# Mutating a nanobody against a Streptomyces SH3 domain

The target is an SH3 domain-containing protein from Streptomyces: MPTAAVAAPACTHPSHTNNSSSYGYVLVDALARRSGPSTSCDAYGYANRNAKVYFHCYVVGESIDGEPNWIWGRIEGTQQEGWFSMKYLNNRGVFTNHC

The starting binder is a 116-residue nanobody: QVQLQESGGGLVQAGGSLRLSCVASGRISSDRIMVWFRQAPGKERKFVAAIEGGGTFYAESVKGRFTISRDNAKNTVHLQMNSLKPEDTAVYYCHSQNRAGPGGYWGKGTQVTVSS

Computed backbone of the complex, before any changes:
Amino acid sequence: MPTAAVAAPACTHPSHTNNSSSYGYVLVDALARRSGPSTSCDAYGYANRNAKVYFHCYVVGESIDGEPNWIWGRIEGTQQEGWFSMKYLNNRGVFTNHC
Amino acid sequence: QVQLQESGGGLVQAGGSLRLSCVASGRISSDRIMVWFRQAPGKERKFVAAIEGGGTFYAESVKGRFTISRDNAKNTVHLQMNSLKPEDTAVYYCHSQNRAGPGGYWGKGTQVTVSS
């Protein structure tokens, strides 16, 4: 018997801090920066393809196509911060610390 | 599988207004993100506005001047563009994507030209 569709996890708002020196670039035309690490969270806005994002720290959140990590980051040259799925950022490097 | 068709572009003087429409040929779930992008000659395609579950979002360059809206009953998204400037000149594209990110559909684009 088919079961009910699995909903995205409820939105949470984990603590975050800038404790990493890594960065990456947006791989898609519009990547949401969200209020929490789930698609159930409201977006603050969207980053353009190739935007540089400084990675402040990461948490485990909603898995996006097998990628469970979300980054709290800031778009270079702006004050625009938020949670980004790491699935659509390059350079998911070893220098990104847990929040 | 949907196809998106933009309309409403044209030539307008600076300070003027235009209203773009994007009509989908098939059902679009109300939980998809509908986005307007624009591409000026020789430039990369840039985000303009998005509507997601009733929330609206704008690039800084258009905040206060542009308004995105969605009519789910008609599978239509609109972009009301007021106080137009020459730098708004571009091909405007409608895009539909899921909340997680890419994998969406693109329209063919509609030209907006703002003369001084």

The site spans strand residues of the target, including A30, R34 and Y44 to Y46, and loop residues such as D29, T39, I64 and Y88. The nanobody's I33, F47, A50 and F57 gather around target Y46. Its R45 and E52 form salt bridges with target D29 and R34, respectively, while its CDR3 loop reaches toward target T39, I64 and Y88.

All structures and binding outcomes here are computed, with nothing measured in the lab. Residues are numbered sequentially along each chain, without an antibody scheme. Every mutation is in the nanobody, and each design is built on and compared with the template, the best design so far.

1. Is R99S with P102K a predicted improvement over the template? No, it's a big step backward. In the template's CDR3, R99 hydrogen bonds to the backbone of target R34, T39 and C41, and P102 rests against target V28 and Y88. Serine has little reach, and lysine brings charge to a largely nonpolar patch. Either could explain why no reliable complex emerges.

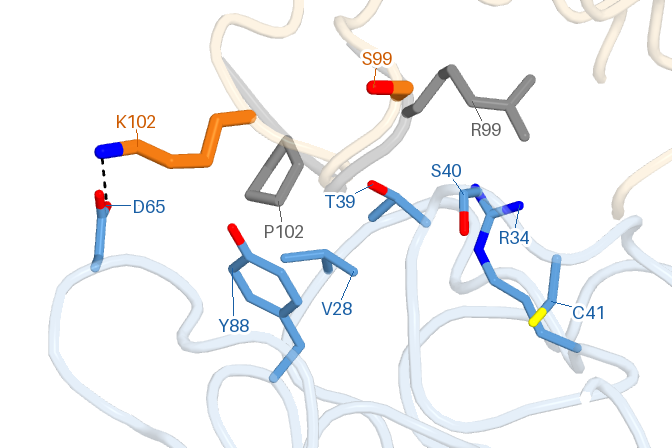
R99S and P102K near target V28, R34, T39 and Y88, with old side chains in gray, new ones in orange and target residues in blue. Throughout, dashed lines are the polar contacts of just the one model drawn; the text goes by what most predictions agree on, which may be fewer bonds.

2. What's the likely effect of I33L with F57L? Likely a large loss in predicted binding. I33 in CDR1 touches target Y46, and F57 in CDR2 lies along target A43 to Y46. The variant has no dependable pose. Both replacements are still hydrophobic, which suggests that shape matters at one or both positions.

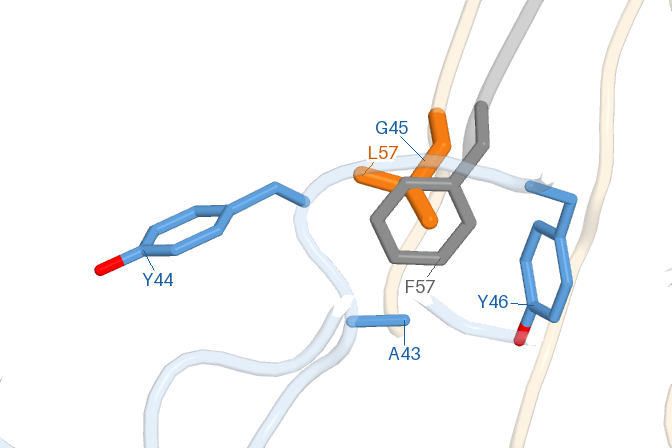
F57L beside target A43, Y44, G45 and Y46.

3. If F57W with R99K were built, would it beat the template? Probably not; it is predicted to fall far short. Tryptophan puts a larger ring on the target's A43 to Y46 stretch, while lysine keeps arginine's charge with fewer hydrogen bond donors. The variant can't be placed with confidence, and neither mutation can be blamed alone.

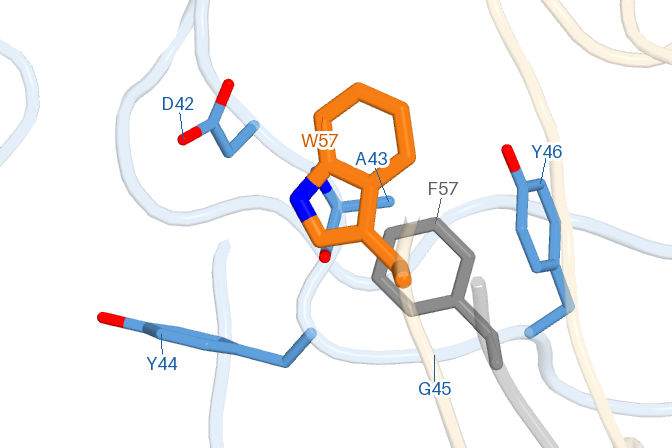
F57W beside target D42 through Y46.

4. Does F57D with R99S improve predicted binding? No, it's predicted to be far weaker, with no convincing pose. Aspartate swaps the ring against target Y44 and Y46 for a small charged group that is costly to bury. Serine probably can't reach the target backbone around T39 as R99 does.

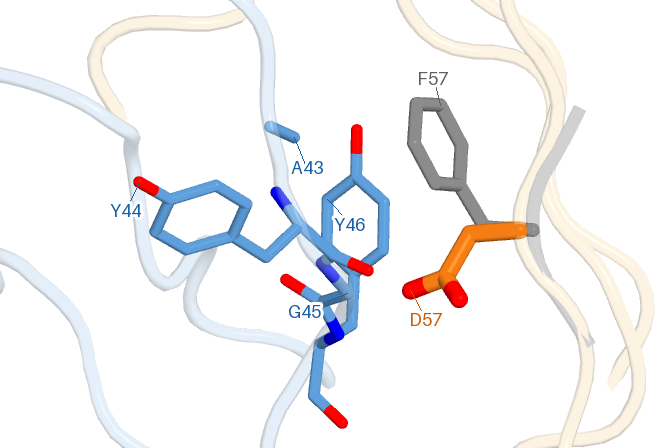
F57D laid onto the template's pose, near target A43 through Y46.

5. What should we expect from F57L with G101L? A steep drop in computed binding. G101 in CDR3 only grazes target Y88, so leucine adds bulk where there was little contact. The complex is too uncertain to read, and because F57L again removes the ring beside target Y46, we learn little about position 101.

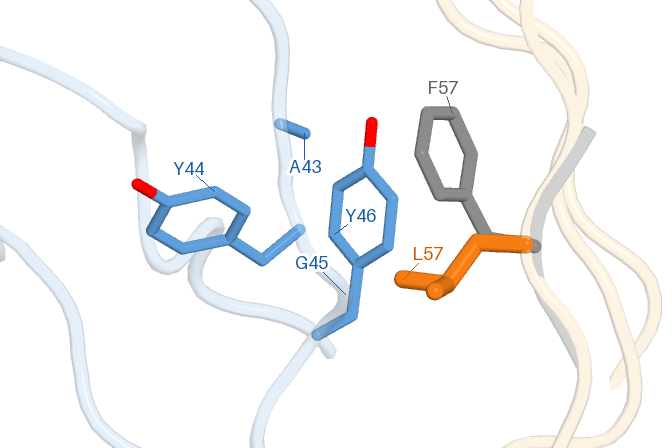
F57L overlaid on the template's pose, with target A43 through Y46.

6. Would G101Y be expected to outdo the template? Most likely, yes. Where glycine hardly met target Y88, tyrosine packs against target D65. The neighboring A100 gains a backbone hydrogen bond to target Y88, although R99 loses its bond to target R34. Added surface and an adjusted loop plausibly outweigh that loss. G101Y joins the template.

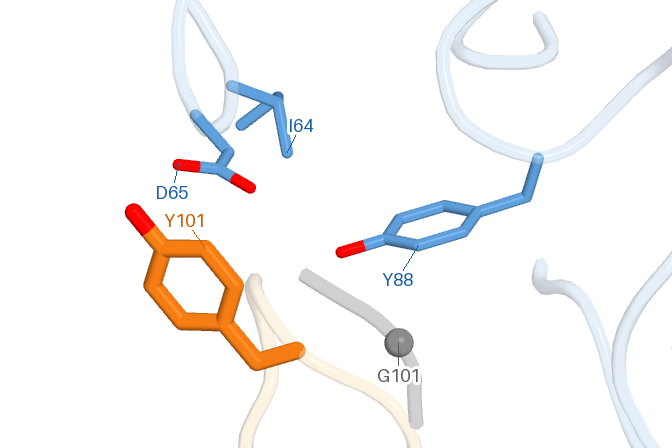
G101Y near target I64, D65 and Y88.

7. Is I33T with P102Y an improvement in the prediction? Yes. T33 keeps isoleucine's branched shape and its contact with target Y46. Y102 only brushes target I64 and Y88, giving up proline's packing, so any benefit from it may be indirect. Y101 shifts from target D65 to V28, A100 packs on target I64, and R99 regains its bond to target R34. The credit can't be divided, and both mutations carry forward.

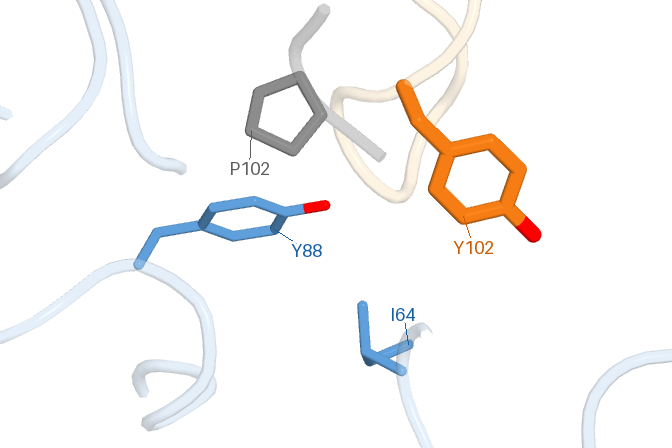
P102Y near target I64 and Y88, with the old binder laid onto the new pose.

8. How are A100M and Y101K expected to affect binding? The prediction is a large loss. A100 packs on target I64 and bonds through its backbone to target Y88, but methionine makes only glancing contacts. K101 gains a salt bridge with target D65 while giving up tyrosine's packing on target V28, A30 and Y88. R99 also stops packing on target T39. An exposed charge pair apparently can't make up for all this.

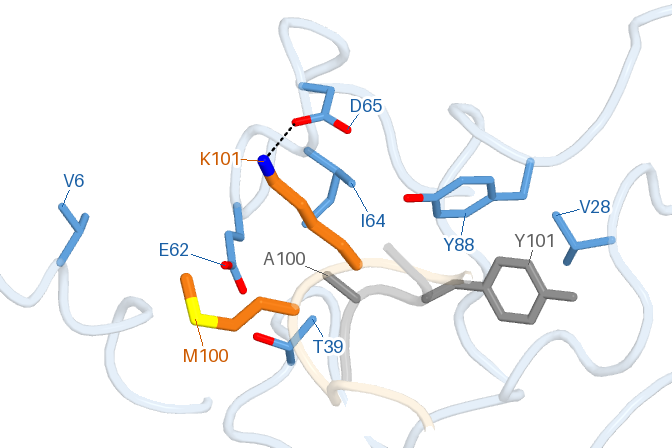
Y101K and A100M among target V28, T39, E62, I64, D65 and Y88.

9. Assuming E52I were made, would it beat the template? Probably not; predicted binding is far worse, and no trustworthy pose remains. E52 in CDR2 forms a salt bridge with target R34 and a hydrogen bond with target Y46. Isoleucine can do neither, which probably leaves those polar groups short of a partner.

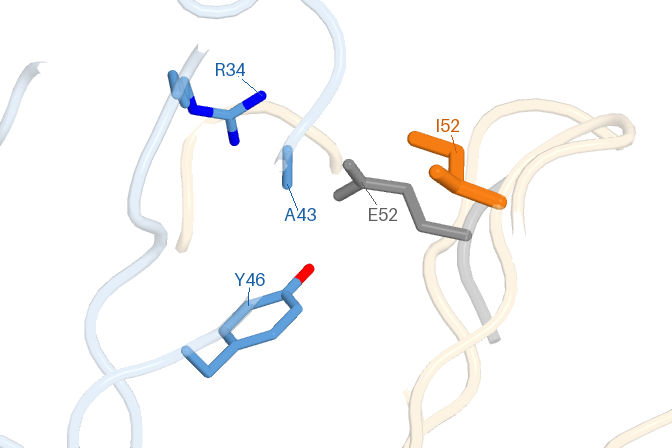
E52I near target R34, A43 and Y46.

10. Is E52F a predicted step up? No, it's a long step down. A ring could in principle stack against target R34 or Y46, but no reliable complex appears. Glutamate's charge and hydrogen bonding seem more useful here than hydrophobic bulk.

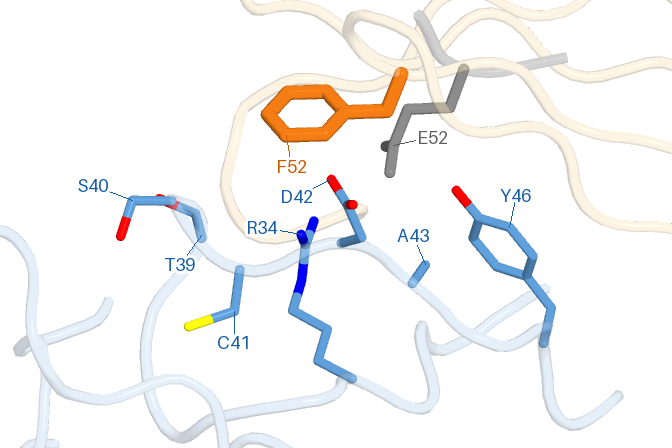
E52F near target R34, T39 through A43, and Y46.

11. What's the likely effect of A100V with Y101M? Binding is predicted to be much weaker, with no clear pose. Branched valine may crowd alanine's spot beside target I64 and Y88. Methionine can't reproduce tyrosine's hydrogen bond to the backbone of target D29. Either change might unsettle CDR3.

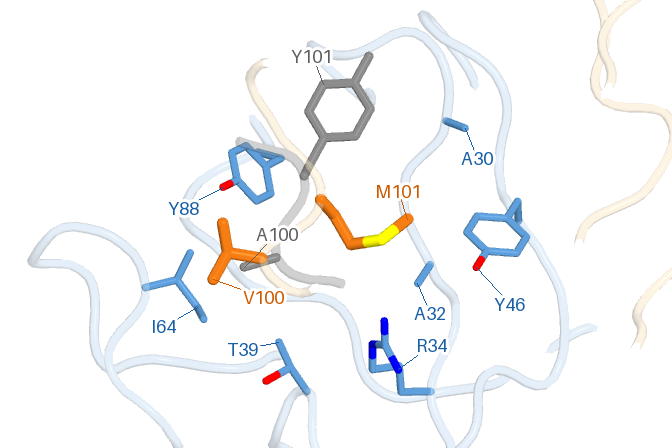
Y101M and A100V near target A30, A32, I64 and Y88.

12. Would F57V be expected to beat the template? Probably not; it would fall short. Valine keeps contact with target Y44 and Y46 and touches G45, but loses A43. Elsewhere, the R45 salt bridge to target D29 breaks, and Y101 moves from target V28 to L31 and A32. This single mutation suggests that the phenylalanine ring helps seat the whole nanobody.

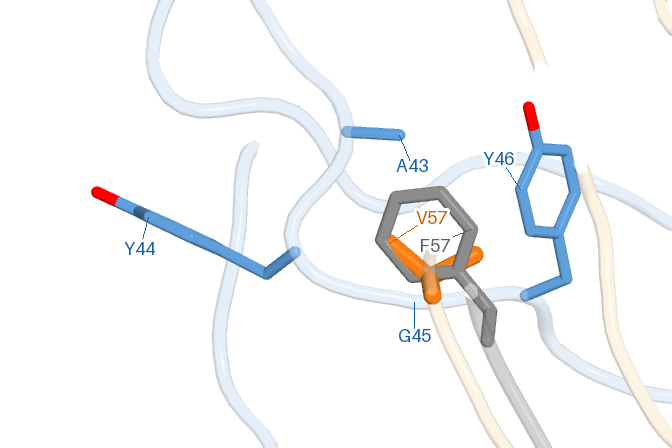
F57V against target A43, Y44, G45 and Y46.

13. Does F57L with R99L come out ahead in predicted binding? No, it falls far behind and lacks a credible pose. Leucine at 57 offers no flat face to target Y44 and Y46. At 99 it avoids placing a positive charge near target R34, but its side chain can't hydrogen bond to the backbone of target T39 or C41.

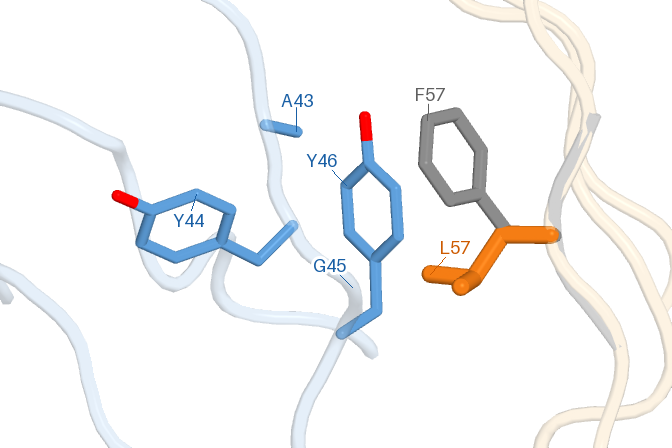
F57L superimposed on the template's pose, beside target A43 through Y46.

14. What is E52D likely to do? It is predicted to cause a large loss in binding. Aspartate keeps the charge and the hydrogen bond to target Y46, but it is one carbon shorter and loses the salt bridge to target R34. The R45 bridge to target D29 goes too, and new Y101 contacts along target A30 to A32 don't compensate. Reach appears to matter along with charge.

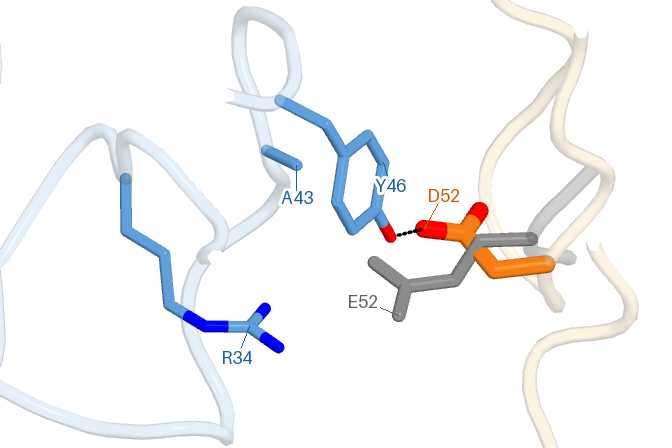
E52D near target R34, A43 and Y46.

15. If E52S with F57W were built, would it beat the template? Probably not; it is predicted to be much worse, with an uncertain pose. Serine can't form the salt bridge with target R34, and tryptophan may fit poorly along target A43 to Y46. Given the single mutations at 52, E52S could be enough to explain this.

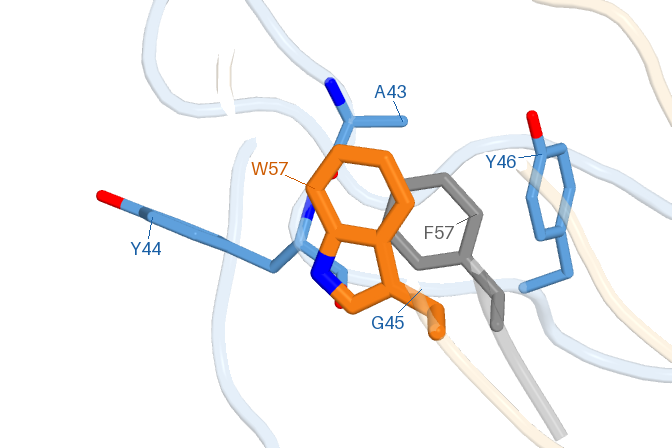
F57W alongside target A43, Y44, G45 and Y46.

16. Is R99K with Y101T a predicted improvement? Yes. K99 keeps the packing and backbone hydrogen bond at target T39. It drops the bonds to target R34 and C41, but its charge no longer sits close to R34. T101 trades tyrosine's contacts for a backbone hydrogen bond to target Y88, and A100 leaves target I64. Y102 now packs on target V28 and L31 and bonds to the backbone of A32, perhaps using space the old ring vacated.

Both mutations enter the template, with the credit shared. Their predicted gain suggests that F57W was the liability in design 3, though the surrounding loop has changed since.

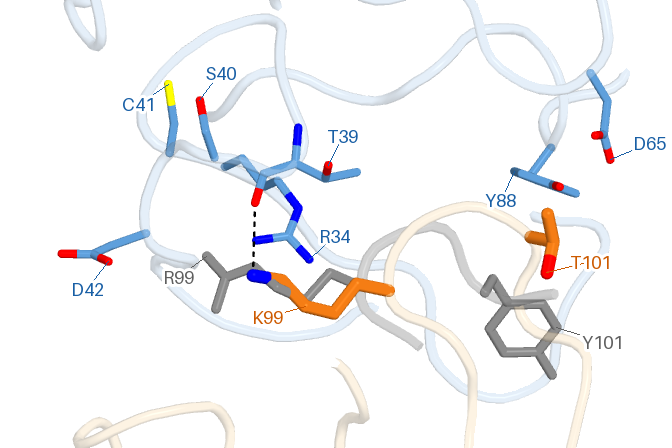
R99K and Y101T near target R34, T39, C41, D65 and Y88.

17. What's the likely effect of Q97R with Y102H? Likely a loss in modelled binding. R97 keeps glutamine's hydrogen bond to the backbone of target A30 and adds packing there. H102 still touches target L31 and Y88 but loses V28 and the bond to A32, plausibly because it is shorter and has no hydroxyl. T33 also leaves target Y46, and new framework contacts with target N50 and A30 don't offset the losses.

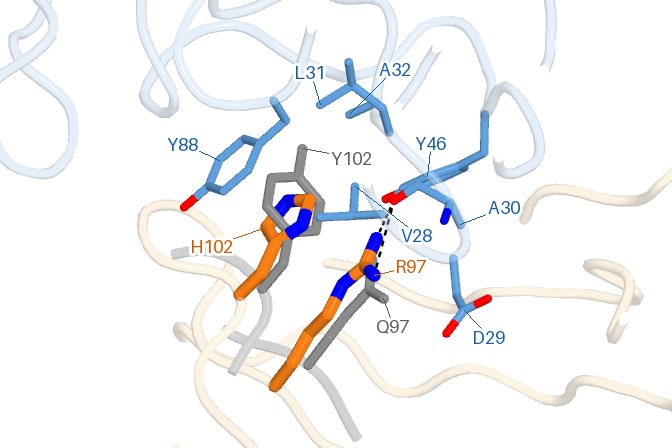
Y102H and Q97R near target V28 through A32, Y46 and Y88.

18. Would K99Y with Y102L be expected to beat the template? Probably not; it would fall far short, and no dependable complex forms. A rigid ring replaces the flexible lysine at target T39. Leucine could suit target V28 and L31 but can't supply tyrosine's hydrogen bond to A32. Either mutation could be responsible.

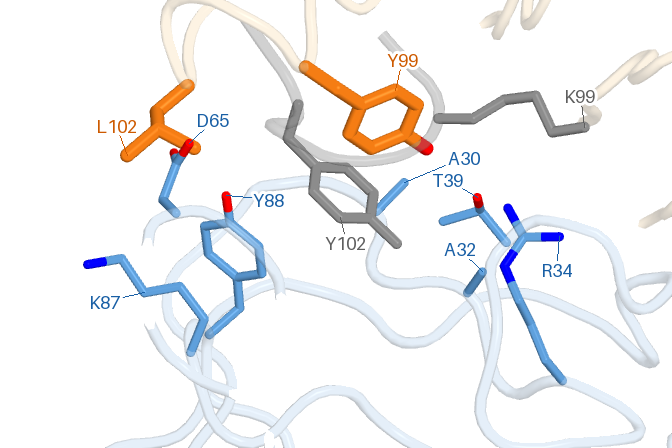
Y102L and K99Y laid onto the template's pose, near target A32, R34, T39 and Y88.

The best overall is design 16, which carries I33T, R99K, G101T and P102Y relative to the start. It is predicted to bind far better than the starting nanobody, and its interface is modelled with confidence.

Its sequence is: QVQLQESGGGLVQAGGSLRLSCVASGRISSDRTMVWFRQAPGKERKFVAAIEGGGTFYAESVKGRFTISRDNAKNTVHLQMNSLKPEDTAVYYCHSQNKATYGGYWGKGTQVTVSS

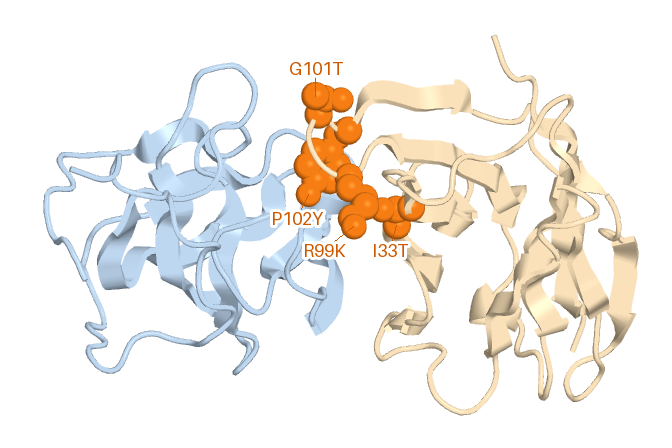
The whole final complex, with the target in pale blue, the nanobody in pale orange and the side chains that differ from the start as orange spheres.

So what does this target want from a binder? Around target R34 and Y46, the predictions favor glutamate at nanobody position 52, with the charge and length to engage both, and phenylalanine at 57 to cover target A43, Y44 and Y46. Threonine at 33 is compatible with that patch. The framework's F37, R45, F47 and W106 hold contacts with target D29, A30, Y46 and N48, though they were never varied.

In CDR3, the predictions favor a long, flexible hydrogen bond donor at 99 for the backbone of target T39, and alanine at 100. The preferred combination puts threonine at 101, whose backbone bonds to target Y88, beside a tyrosine at 102 that packs on target V28, L31 and Y88 and bonds to A32. Most of these CDR3 preferences come from paired mutations, so they are less certain individually.

The predictions argue against shortening E52 or removing its charge, replacing F57, enlarging A100, and giving up close packing for a salt bridge with target D65.